# Side-chain swaps in a minibinder against an archaeal LysR family regulator

The target is a LysR family transcriptional regulator from Candidatus Altarchaeota, possibly a single domain of the full protein.

Target sequence: MKPRARIWIEDRGKPLFGDGKIALLETIEWFGSMNRAAQEFGMSYLHAQKKIKTLEKRLGVKLVETTVGGKHGGGSKLTGKGRRLIKNYKKFRDEVDAVMQKMWDLLLQRRASPSL

Starting minibinder, 94 residues: GRLALENLSADEDGVDFRIRTGDESRDVSVDIDEPEKVTVKGGKTISLKAKKYPFDFDGNRVFYQVFAEDADGNKSLLLVKKMTDEEFEEFLDF

Predicted complex (target, then binder):
């Protein structure tokens, strides 16, 4: 049995980012292209750009660098801060998941089979 | 190149998908967060990593990412979303 939870980071009482933004950022890095990542997510380039720029504005840092297109089109990659955000979130997520599993296992071991 | 992924099924237990490379294909089930390599008929090795993002308890609303890269550096991604467009937008808002 594996406990599961949805987790997101809030700032000033509003959702800031969680699994969704992290999945999008990972996909941008994977392809080296915000346009390709947007296509895979079924959204327009401008829609994906807006989601990222809104996050950047609220964080006060750049997460994505975009190269203006030449004959191969533009490229995108994460900044150093963008990669650190993903790394830190994934570590936080992994540690939370591990603690939840440990507590579930401990509680299940302490619980005698419940008499009905 | 020609590295394509096609969803076959997905639920709370995992994702089954078809890898296509050229005229060859292989059906695969992967464990979540376990990097693995598979060989398609014709000897091509494909590196895989799958991630699961549960949306609700009963697995009716789930999001999977399957990252694939072949030995030539061709990259593919399979997104499996079992949710409305509105629910997916909400997921992407944070």
């Amino acid at each position: 049995m594996k406990p599961r939870a949805r987790i997101w980071i809030e700032d000033r009482g509003k959702p800031l980012f969680g699994d969704g933004k992290i999945a999008l950022l990972e996909t941008i890095e994977w392809f080296g292209s915000m346009n390709r990542a947007a296509q895979e997510f079924g959204m327009s380039y401008l829609h994906a750009q807006k989601k990222i720029k809104t996050l950047e504005k609220r964080l006060g840092v750049k997460l994505v660098e975009t190269t203006v297109g030449g004959k191969h089109g533009g490229g995108s990659k994460l900044t150093g801060k963008g990669r650190r955000l993903i790394k830190n979130y994934k570590k936080f997520r992994d540690e939370v998941d591990a603690v939840m599993q440990k507590m579930w296992d401990l509680l299940l071991q302490r619980r005698a089979s419940p008499s009905l | 190149g020609r590295l394509a992924l096609e969803n076959l099924s997905a639920d709370e237990d995992g994702v089954d998908f078809r890898i296509r490379t050229g005229d060859e294909s292989r059906d695969v089930s992967v464990d979540i967060d376990e990097p693995e390599k598979v060989t398609v008929k014709g000897g091509k090795t494909i590196s895989l990593k799958a991630k699961k993002y549960p949306f609700d308890f009963d697995g009716n609303r789930v999001f999977y990412q399957v990252f694939a890269e072949d030995a030539d550096g061709n990259k593919s991604l399979l997104l499996v979303k079992k949710m409305t467009d509105e629910e997916f937008e909400e997921f992407l808002d944070f």

The site is mostly helical. It runs from target Asp19, Gly20 and Lys21 through Ala23, Glu26 and Thr27 to the aromatic pair Trp30 and Phe31, and takes in Phe41, Met43, His47 and Lys51. Target Arg6 and Pro15 lie at its edge. The binder covers this surface with strands 6 to 8, a helix and a short C-terminal tail.

All structures and changes in binding described here come from computation, with no measurement behind them. Each trial applies one or more swaps to the running best and is compared with it. Swaps always refer to the binder.

## The periphery and strand 6

Trial 1 makes F55Y, which is predicted to be tolerated, with no clear change in binding. Binder Phe55 sits in a loop and rests against target Arg6, and tyrosine does the same. Binder Lys51 also comes into contact with target Glu26. The ring appears to serve equally well with or without a hydroxyl, and the starting design remains the running best.

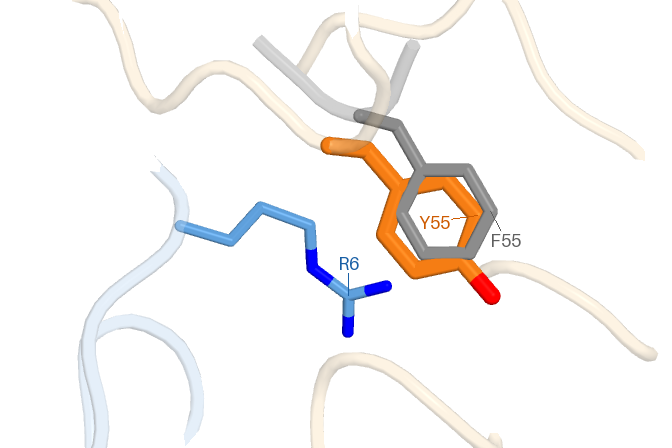
F55Y beside target Arg6, with the old side chain in gray, the new one in orange and the target's residues in blue. Dashes in these pictures mark polar contacts in a single prediction; the description keeps to bonds found in a majority of the models.

Trial 2 makes D11A, and the design is predicted to bind better. Position 11 is in binder strand 2, where neither aspartate nor alanine has a persistent contact with the target. The contacts do not explain the gain, although an effect on the binder's own fold or overall charge is possible. This design becomes the running best.

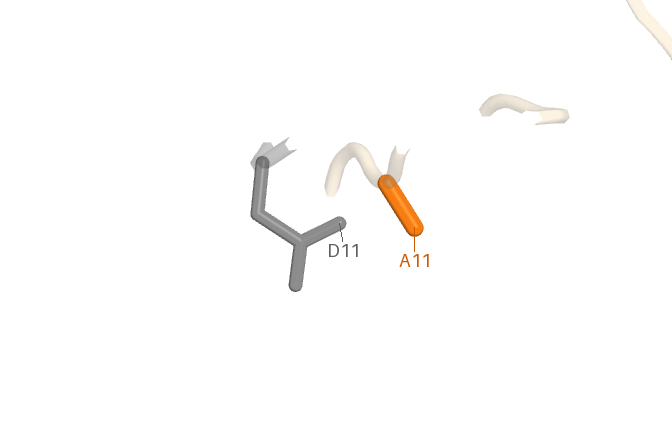
The D11A swap, with no target residue near enough to be drawn.

In trial 3, K51F with E89K is predicted to be damaging. In strand 6, binder Lys51 lies close to the like charge of target Lys90, and phenylalanine removes that apparent repulsion while touching target Glu26 and Lys90. In the helix, binder Glu89 hydrogen-bonds to target His47 and forms a salt bridge with target Lys51, whereas lysine holds no lasting contact there. Binder Tyr53 also loses its hydrogen bond to target Glu26. Reversing the charge at 89 is a plausible cause, but the swaps are not tested separately, and neither is kept.

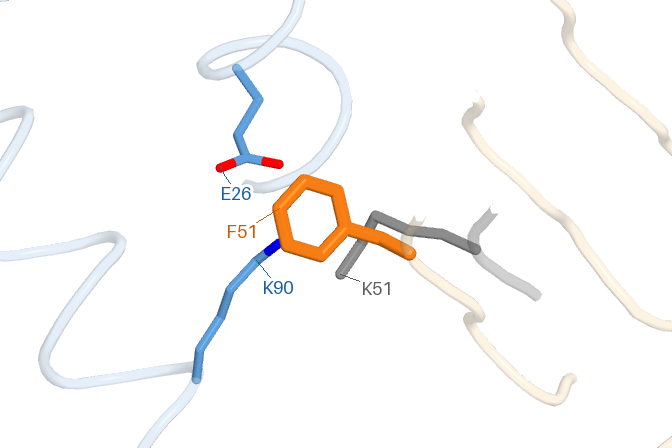
K51F, shown with target Glu26 and Lys90.

## Strand 7 and the flanking loops

Trial 4 introduces E69D, for which predicted binding is about the same. Binder Glu69, in strand 7, lies against target Trp30, and the shorter aspartate still reaches it. This contact seems indifferent to the length of the acid, and the running best retains Glu69.

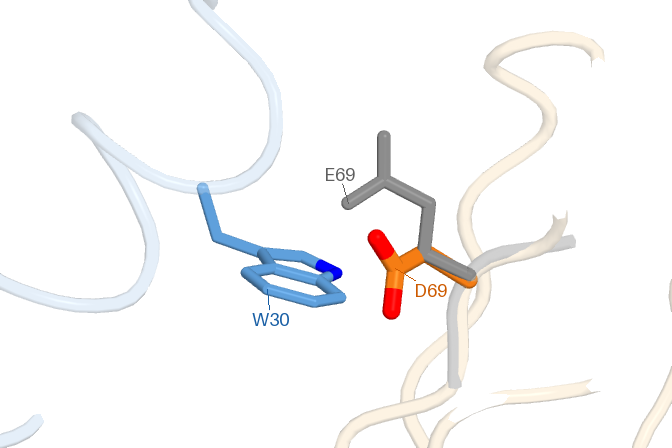
E69D, shown with target Trp30.

Trial 5 pairs E12T with F94W and is predicted to bind worse. Binder Glu12, in a loop, forms a salt bridge with target Arg4 that threonine cannot make, although binder Asp33 now pairs with that arginine. In the tail, tryptophan keeps the contacts of Phe94 with target Trp8 and Pro15 and adds Arg6. Its backbone, however, hydrogen-bonds to target Gly18 in place of Gly20 and Lys21. Either the lost acid or the shifted tail could be responsible, and both swaps are discarded.

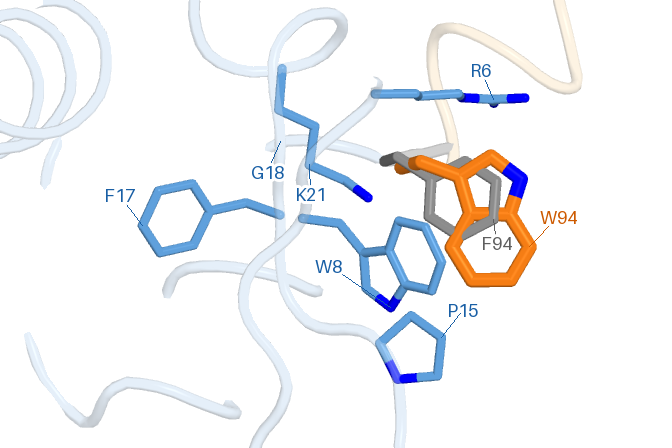
F94W among target Arg6, Trp8, Pro15, Phe17, Gly18 and Lys21.

Trial 6 combines Y53Q, F67R and E89D, a set predicted to be damaging. Binder Tyr53, in strand 6, covers target Asp19 and Ala23 and hydrogen-bonds to Glu26, while glutamine only grazes Asp19. Arginine at 67 stays against target Trp30, as phenylalanine does, and aspartate at 89 preserves the bonds to target His47 and Lys51. Elsewhere, binder Gln65 loses its hydrogen bond to target Thr27. The most visible loss is at position 53, though this does not clear the other swaps. The running best is unchanged.

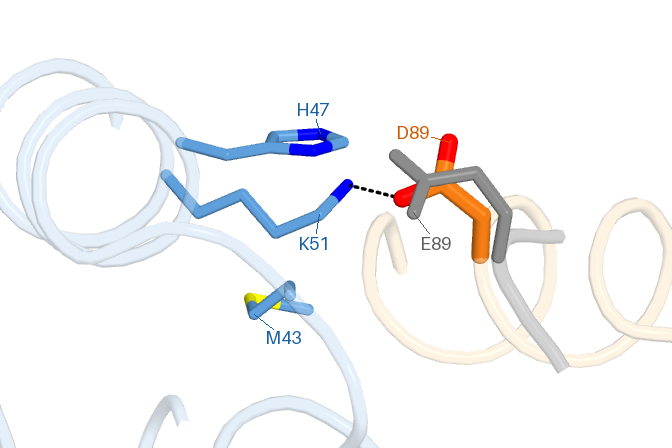
E89D, shown with target Met43, His47 and Lys51.

In trial 7, E12Q with F67L is predicted to bind far worse. Neutral glutamine at 12 gives up the salt bridge with target Arg4. Leucine at 67 still touches target Trp30, but lacks a flat aromatic face to set against the indole ring. Either change could contribute, and the contacts alone do not account for so large a drop. The pair is not retained.

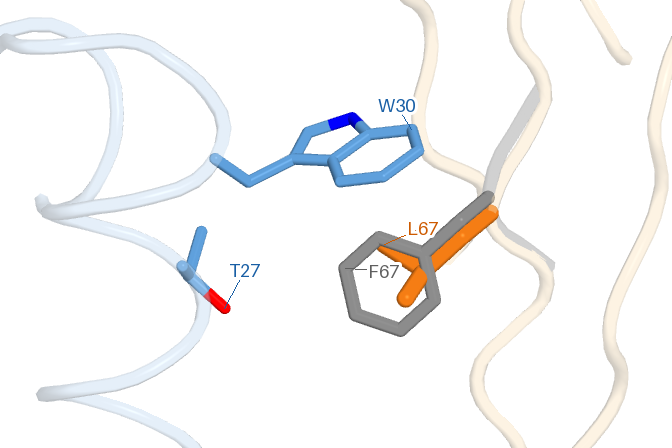
F67L, shown with target Thr27 and Trp30.

Trial 8 brings together F55Y, F63V and F94R, which are predicted to be advantageous. Tyr55 keeps a backbone hydrogen bond to target Arg6 but no longer packs against it. In strand 7, Phe63 only brushes target Ala23 and Phe41, and valine withdraws from both. Arg94 gives up the packing against target Trp8 and Pro15, approaches the like charge of Arg6, and moves its backbone hydrogen bonding from target Gly20 and Lys21 to Gly18.

These changes do not explain the improvement. F55Y alone was neutral in trial 1, which points toward the other swaps or the combination without singling one out. All three are carried forward in the new running best.

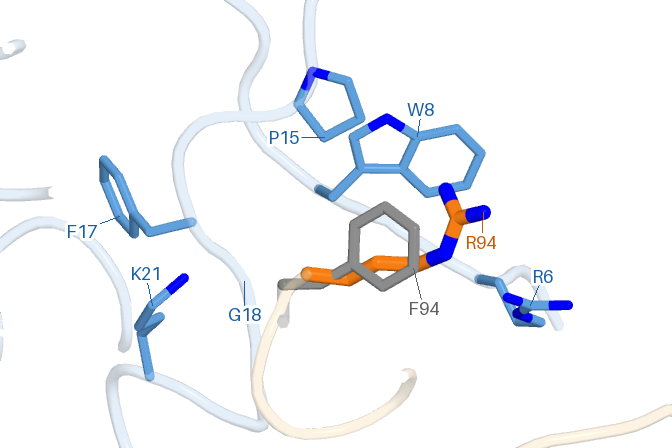
F94R among target Arg6, Trp8, Pro15, Phe17, Gly18 and Lys21.

Trial 9 makes F67M, and predicted binding is essentially unchanged. Methionine maintains the contact with target Trp30, although the hydrogen bonds from binder Tyr53 to target Glu26 and from binder Gln65 to target Thr27 disappear. An aromatic ring therefore seems dispensable at 67, perhaps because a flexible, sulfur-containing chain can also lie along tryptophan. Phe67 stays in the running best.

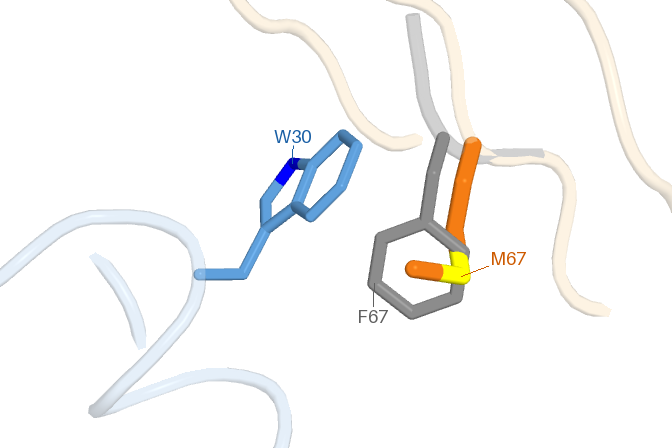
F67M, shown with target Trp30.

## Strand 8 and the helix

Trial 10 applies A68T, L77K and L92F, and the design is predicted to bind far worse. No reliable bound arrangement emerges, so only the original contacts can be described. Binder Ala68, in strand 7, is marginally in touch with target Trp30, and Leu77, in strand 8, lies against target Phe31 and Glu40. In the helix, Leu92 nestles among target Gly20, Phe41, Met43 and Lys51, with a backbone hydrogen bond to Lys21. A charge beside Phe31 or a rigid ring in the space around Leu92 could each be disruptive. The swaps are dropped.

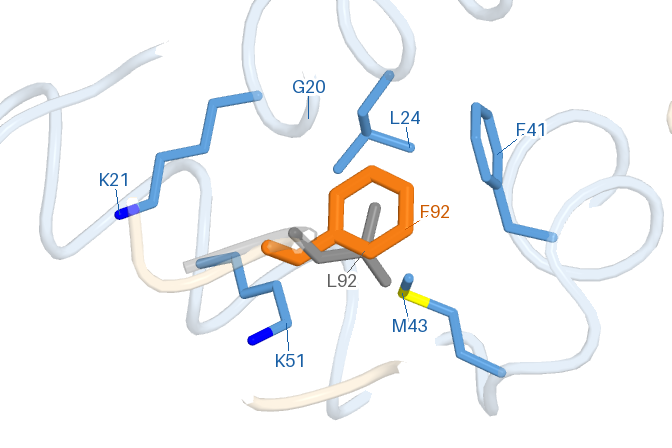
L92F among target Gly20, Lys21, Leu24, Phe41, Met43 and Lys51.

For trial 11, with A68S, E89R and L92F, the prediction is again severely damaging, and the binder cannot be placed with confidence. Serine makes the marginal position 68 polar, while arginine puts a positive charge where Glu89 pairs with target Lys51. The recurrence of L92F suggests crowding, but the charge reversal could be sufficient by itself. None of these swaps is kept.

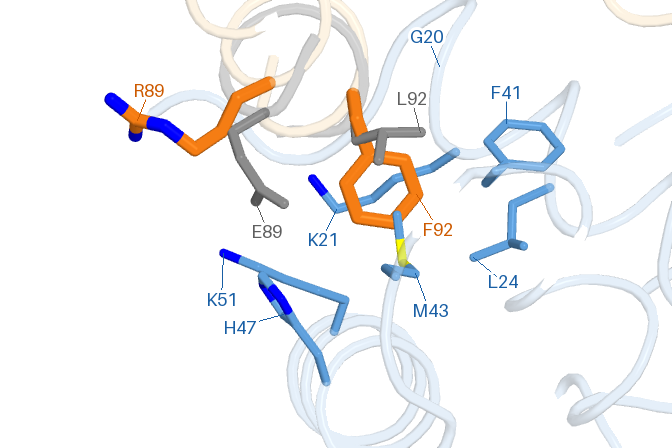
L92F and E89R, shown with target Gly20, Lys21, Phe41, Met43, His47 and Lys51.

Trial 12 makes L77S, F88V and E89P, and much worse binding is predicted. The modelled complex is too uncertain to supply new contacts. Serine offers little nonpolar surface to target Phe31, and valine lacks the ring that binder Phe88 sets against target Phe41. Proline removes the acid facing target His47 and Lys51 and may also distort the binder helix. With several plausible causes, no single swap can be blamed, and the running best stands.

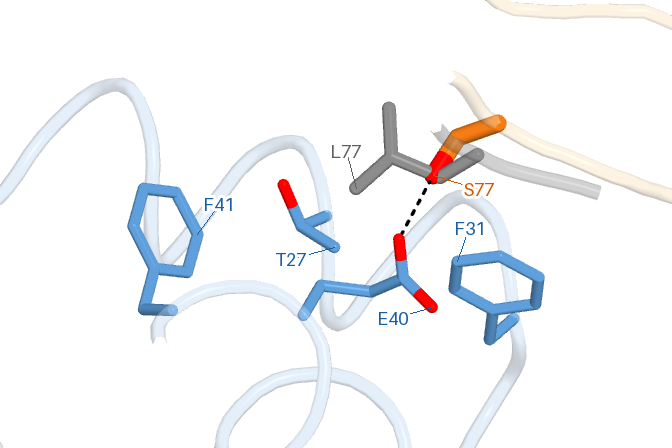
L77S, shown with target Thr27, Phe31, Glu40 and Phe41.

The swaps in trial 13, F67A, L77V and L92Q, are together predicted to be highly damaging. Again there is no dependable placement of the binder. Alanine and valine shorten the side chains that meet target Trp30 and Phe31, and glutamine brings a polar amide to the position beside target Phe41 and Met43. The likely cost is hydrophobic contact across much of the site, and the design is set aside.

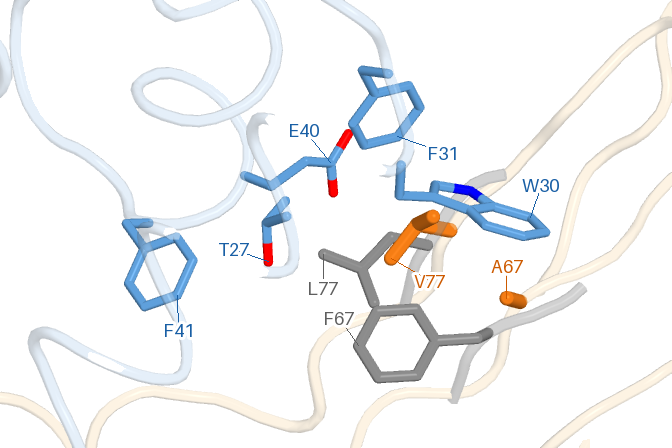
L77V and F67A, shown with target Thr27, Trp30, Phe31, Glu40 and Phe41.

Trial 14 combines K75L, F88R and D93N and is predicted to bind far worse, with no trustworthy model of the complex. In the running best, Lys75 of strand 8 lies along target Trp30 and Phe31 and hydrogen-bonds to the Trp30 backbone, which a leucine side chain cannot do. Arginine at 88 would bring a charge to target Phe41. Asparagine at 93 cannot reproduce the salt bridge between binder Asp93 and target Lys51. Their separate effects are unknown, and none is carried forward.

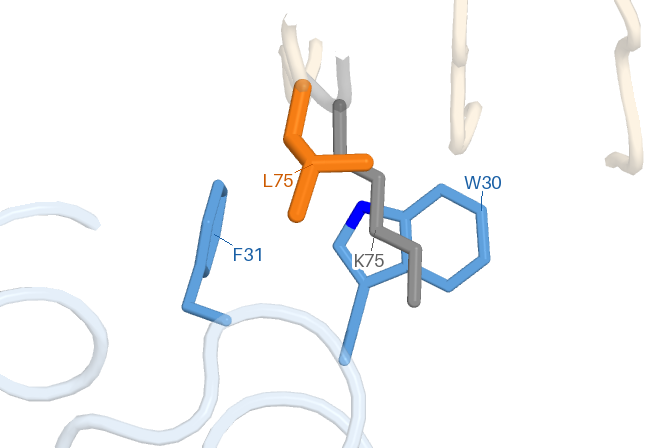
K75L, shown with target Trp30 and Phe31.

Trial 15 makes E89L alone, and it is predicted to be strongly damaging. Leucine still touches target His47, but both the hydrogen bond to that residue and the salt bridge with target Lys51 are gone. Because the swap is isolated, it gives the clearest evidence that nonpolar contact does not substitute for the acid here. It also suggests that losing Glu89 contributed to the outcomes of trials 3, 11 and 12. The glutamate is retained.

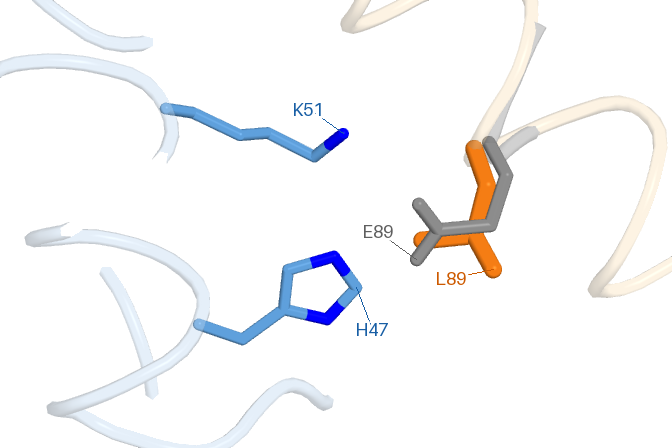
E89L, shown with target His47 and Lys51.

## Around target Asp19 and Phe41, and the adjoining loops

In trial 16, Y53I, L77I and R94A are predicted to make binding worse. Isoleucine at 53 keeps the contact with target Asp19 but loses Ala23 and the hydrogen bond to Glu26. Isoleucine at 77 retains target Phe31 and trades Glu40 for Thr27 and Trp30. Ala94 touches target Trp8, and its backbone bonds to target Gly20 and Lys21 as well as Gly18. As in trial 6, the decline accompanies removal of Tyr53, which suggests a role for that residue without isolating it. The running best is unchanged.

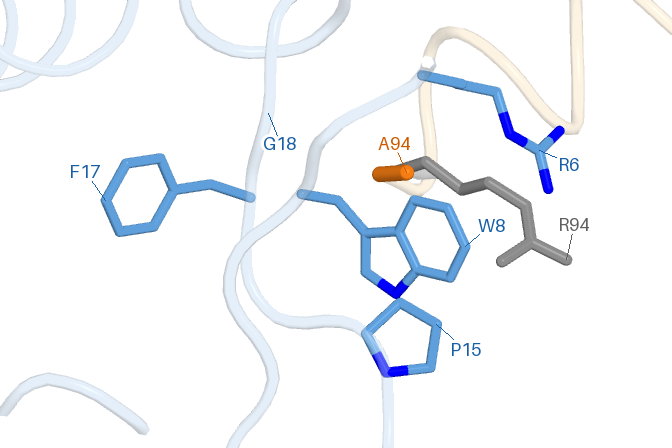
R94A among target Arg6, Trp8, Pro15, Phe17 and Gly18.

Trial 17 pairs L79F with F91W and is predicted to bind better. In strand 8, phenylalanine takes over the contact of Leu79 with target Phe41, allowing an interaction between aromatic rings. In the helix, tryptophan covers target Asp19 and Gly20, as Phe91 does, and extends to Ala23. Since glycine and alanine leave the target surface open, a larger ring plausibly fills the space better. The gain belongs to the pair, and both swaps enter the running best.

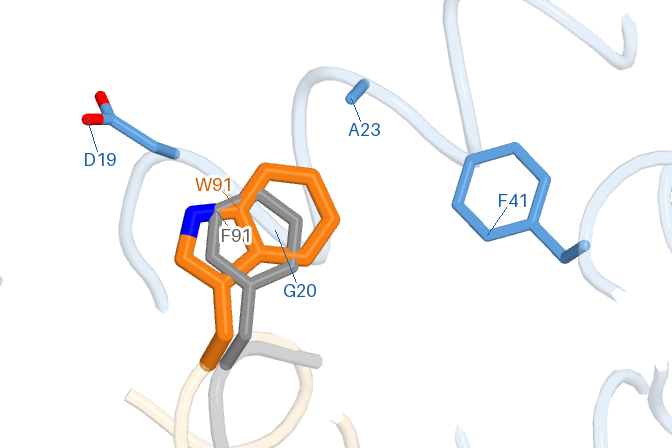
F91W, shown with target Asp19, Gly20, Ala23 and Phe41.

Trial 18 makes G59P, which is predicted to be damaging. Neither residue has a stable target contact from this binder loop. However, nearby binder Phe57 loses its packing against target Arg4, and binder Glu12 forms a salt bridge with that arginine instead. Proline probably restricts a loop conformation available to glycine, and the salt bridge appears not to compensate. Gly59 is retained.

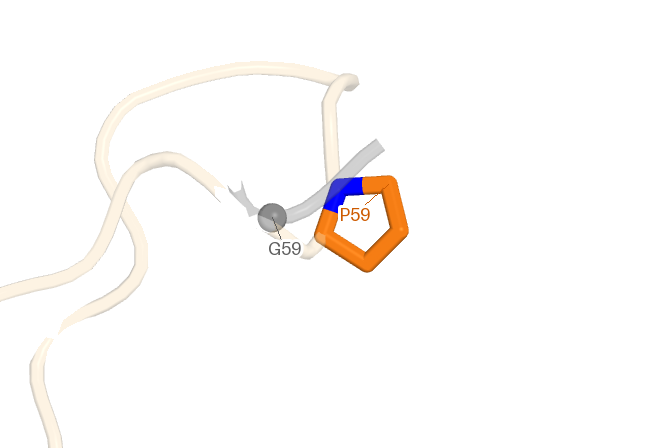
The G59P swap, with no target residue within drawing range.

## The resulting interface

The best design overall comes from trial 17 and carries D11A, F55Y, F63V, L79F, F91W and F94R. It is predicted to bind far better than the starting design, and its interface is modelled with confidence.

Final sequence: GRLALENLSAAEDGVDFRIRTGDESRDVSVDIDEPEKVTVKGGKTISLKAKKYPYDFDGNRVVYQVFAEDADGNKSLLFVKKMTDEEFEEWLDR

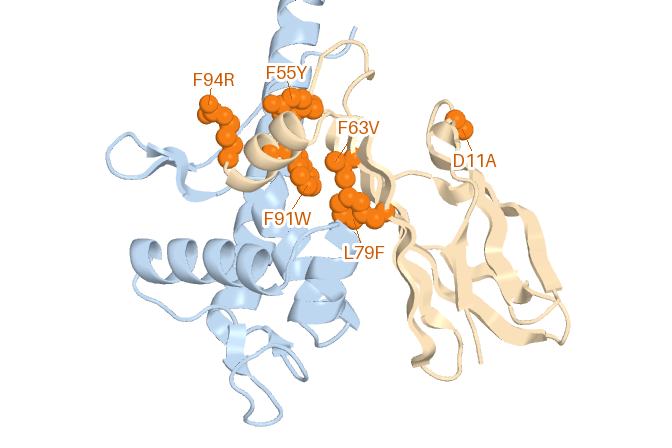
The whole final complex, with the target in pale blue, the binder in pale orange and side chains that differ from the start as orange spheres.

The predictions favor a binder helix that offers acids to target His47 and Lys51 and nonpolar side chains to the surface beside them. Glu89 has the firmest support, while Asp93 adds a salt bridge to target Lys51. Leu92 fits among target Gly20, Phe41 and Met43. Aromatic rings are favored at 79 and 88 against target Phe41, as is tryptophan at 91 over target Asp19, Gly20 and Ala23, although all of this evidence beyond Glu89 comes from combined swaps.

On the strands, the favored arrangement has Tyr53 reaching target Glu26, Leu77 against target Phe31, and Lys75 bonding to the backbone of target Trp30. That tryptophan accepts some variety, with phenylalanine or methionine at 67 and either acid at 69. Position 55 accepts phenylalanine or tyrosine.

The predictions argue most directly against leucine in place of Glu89 and proline in place of Gly59. With less certainty, they disfavor a positive charge at 89, bulkier or polar residues at 92, loss of the ring at 53 or 88, and small or polar residues at 77.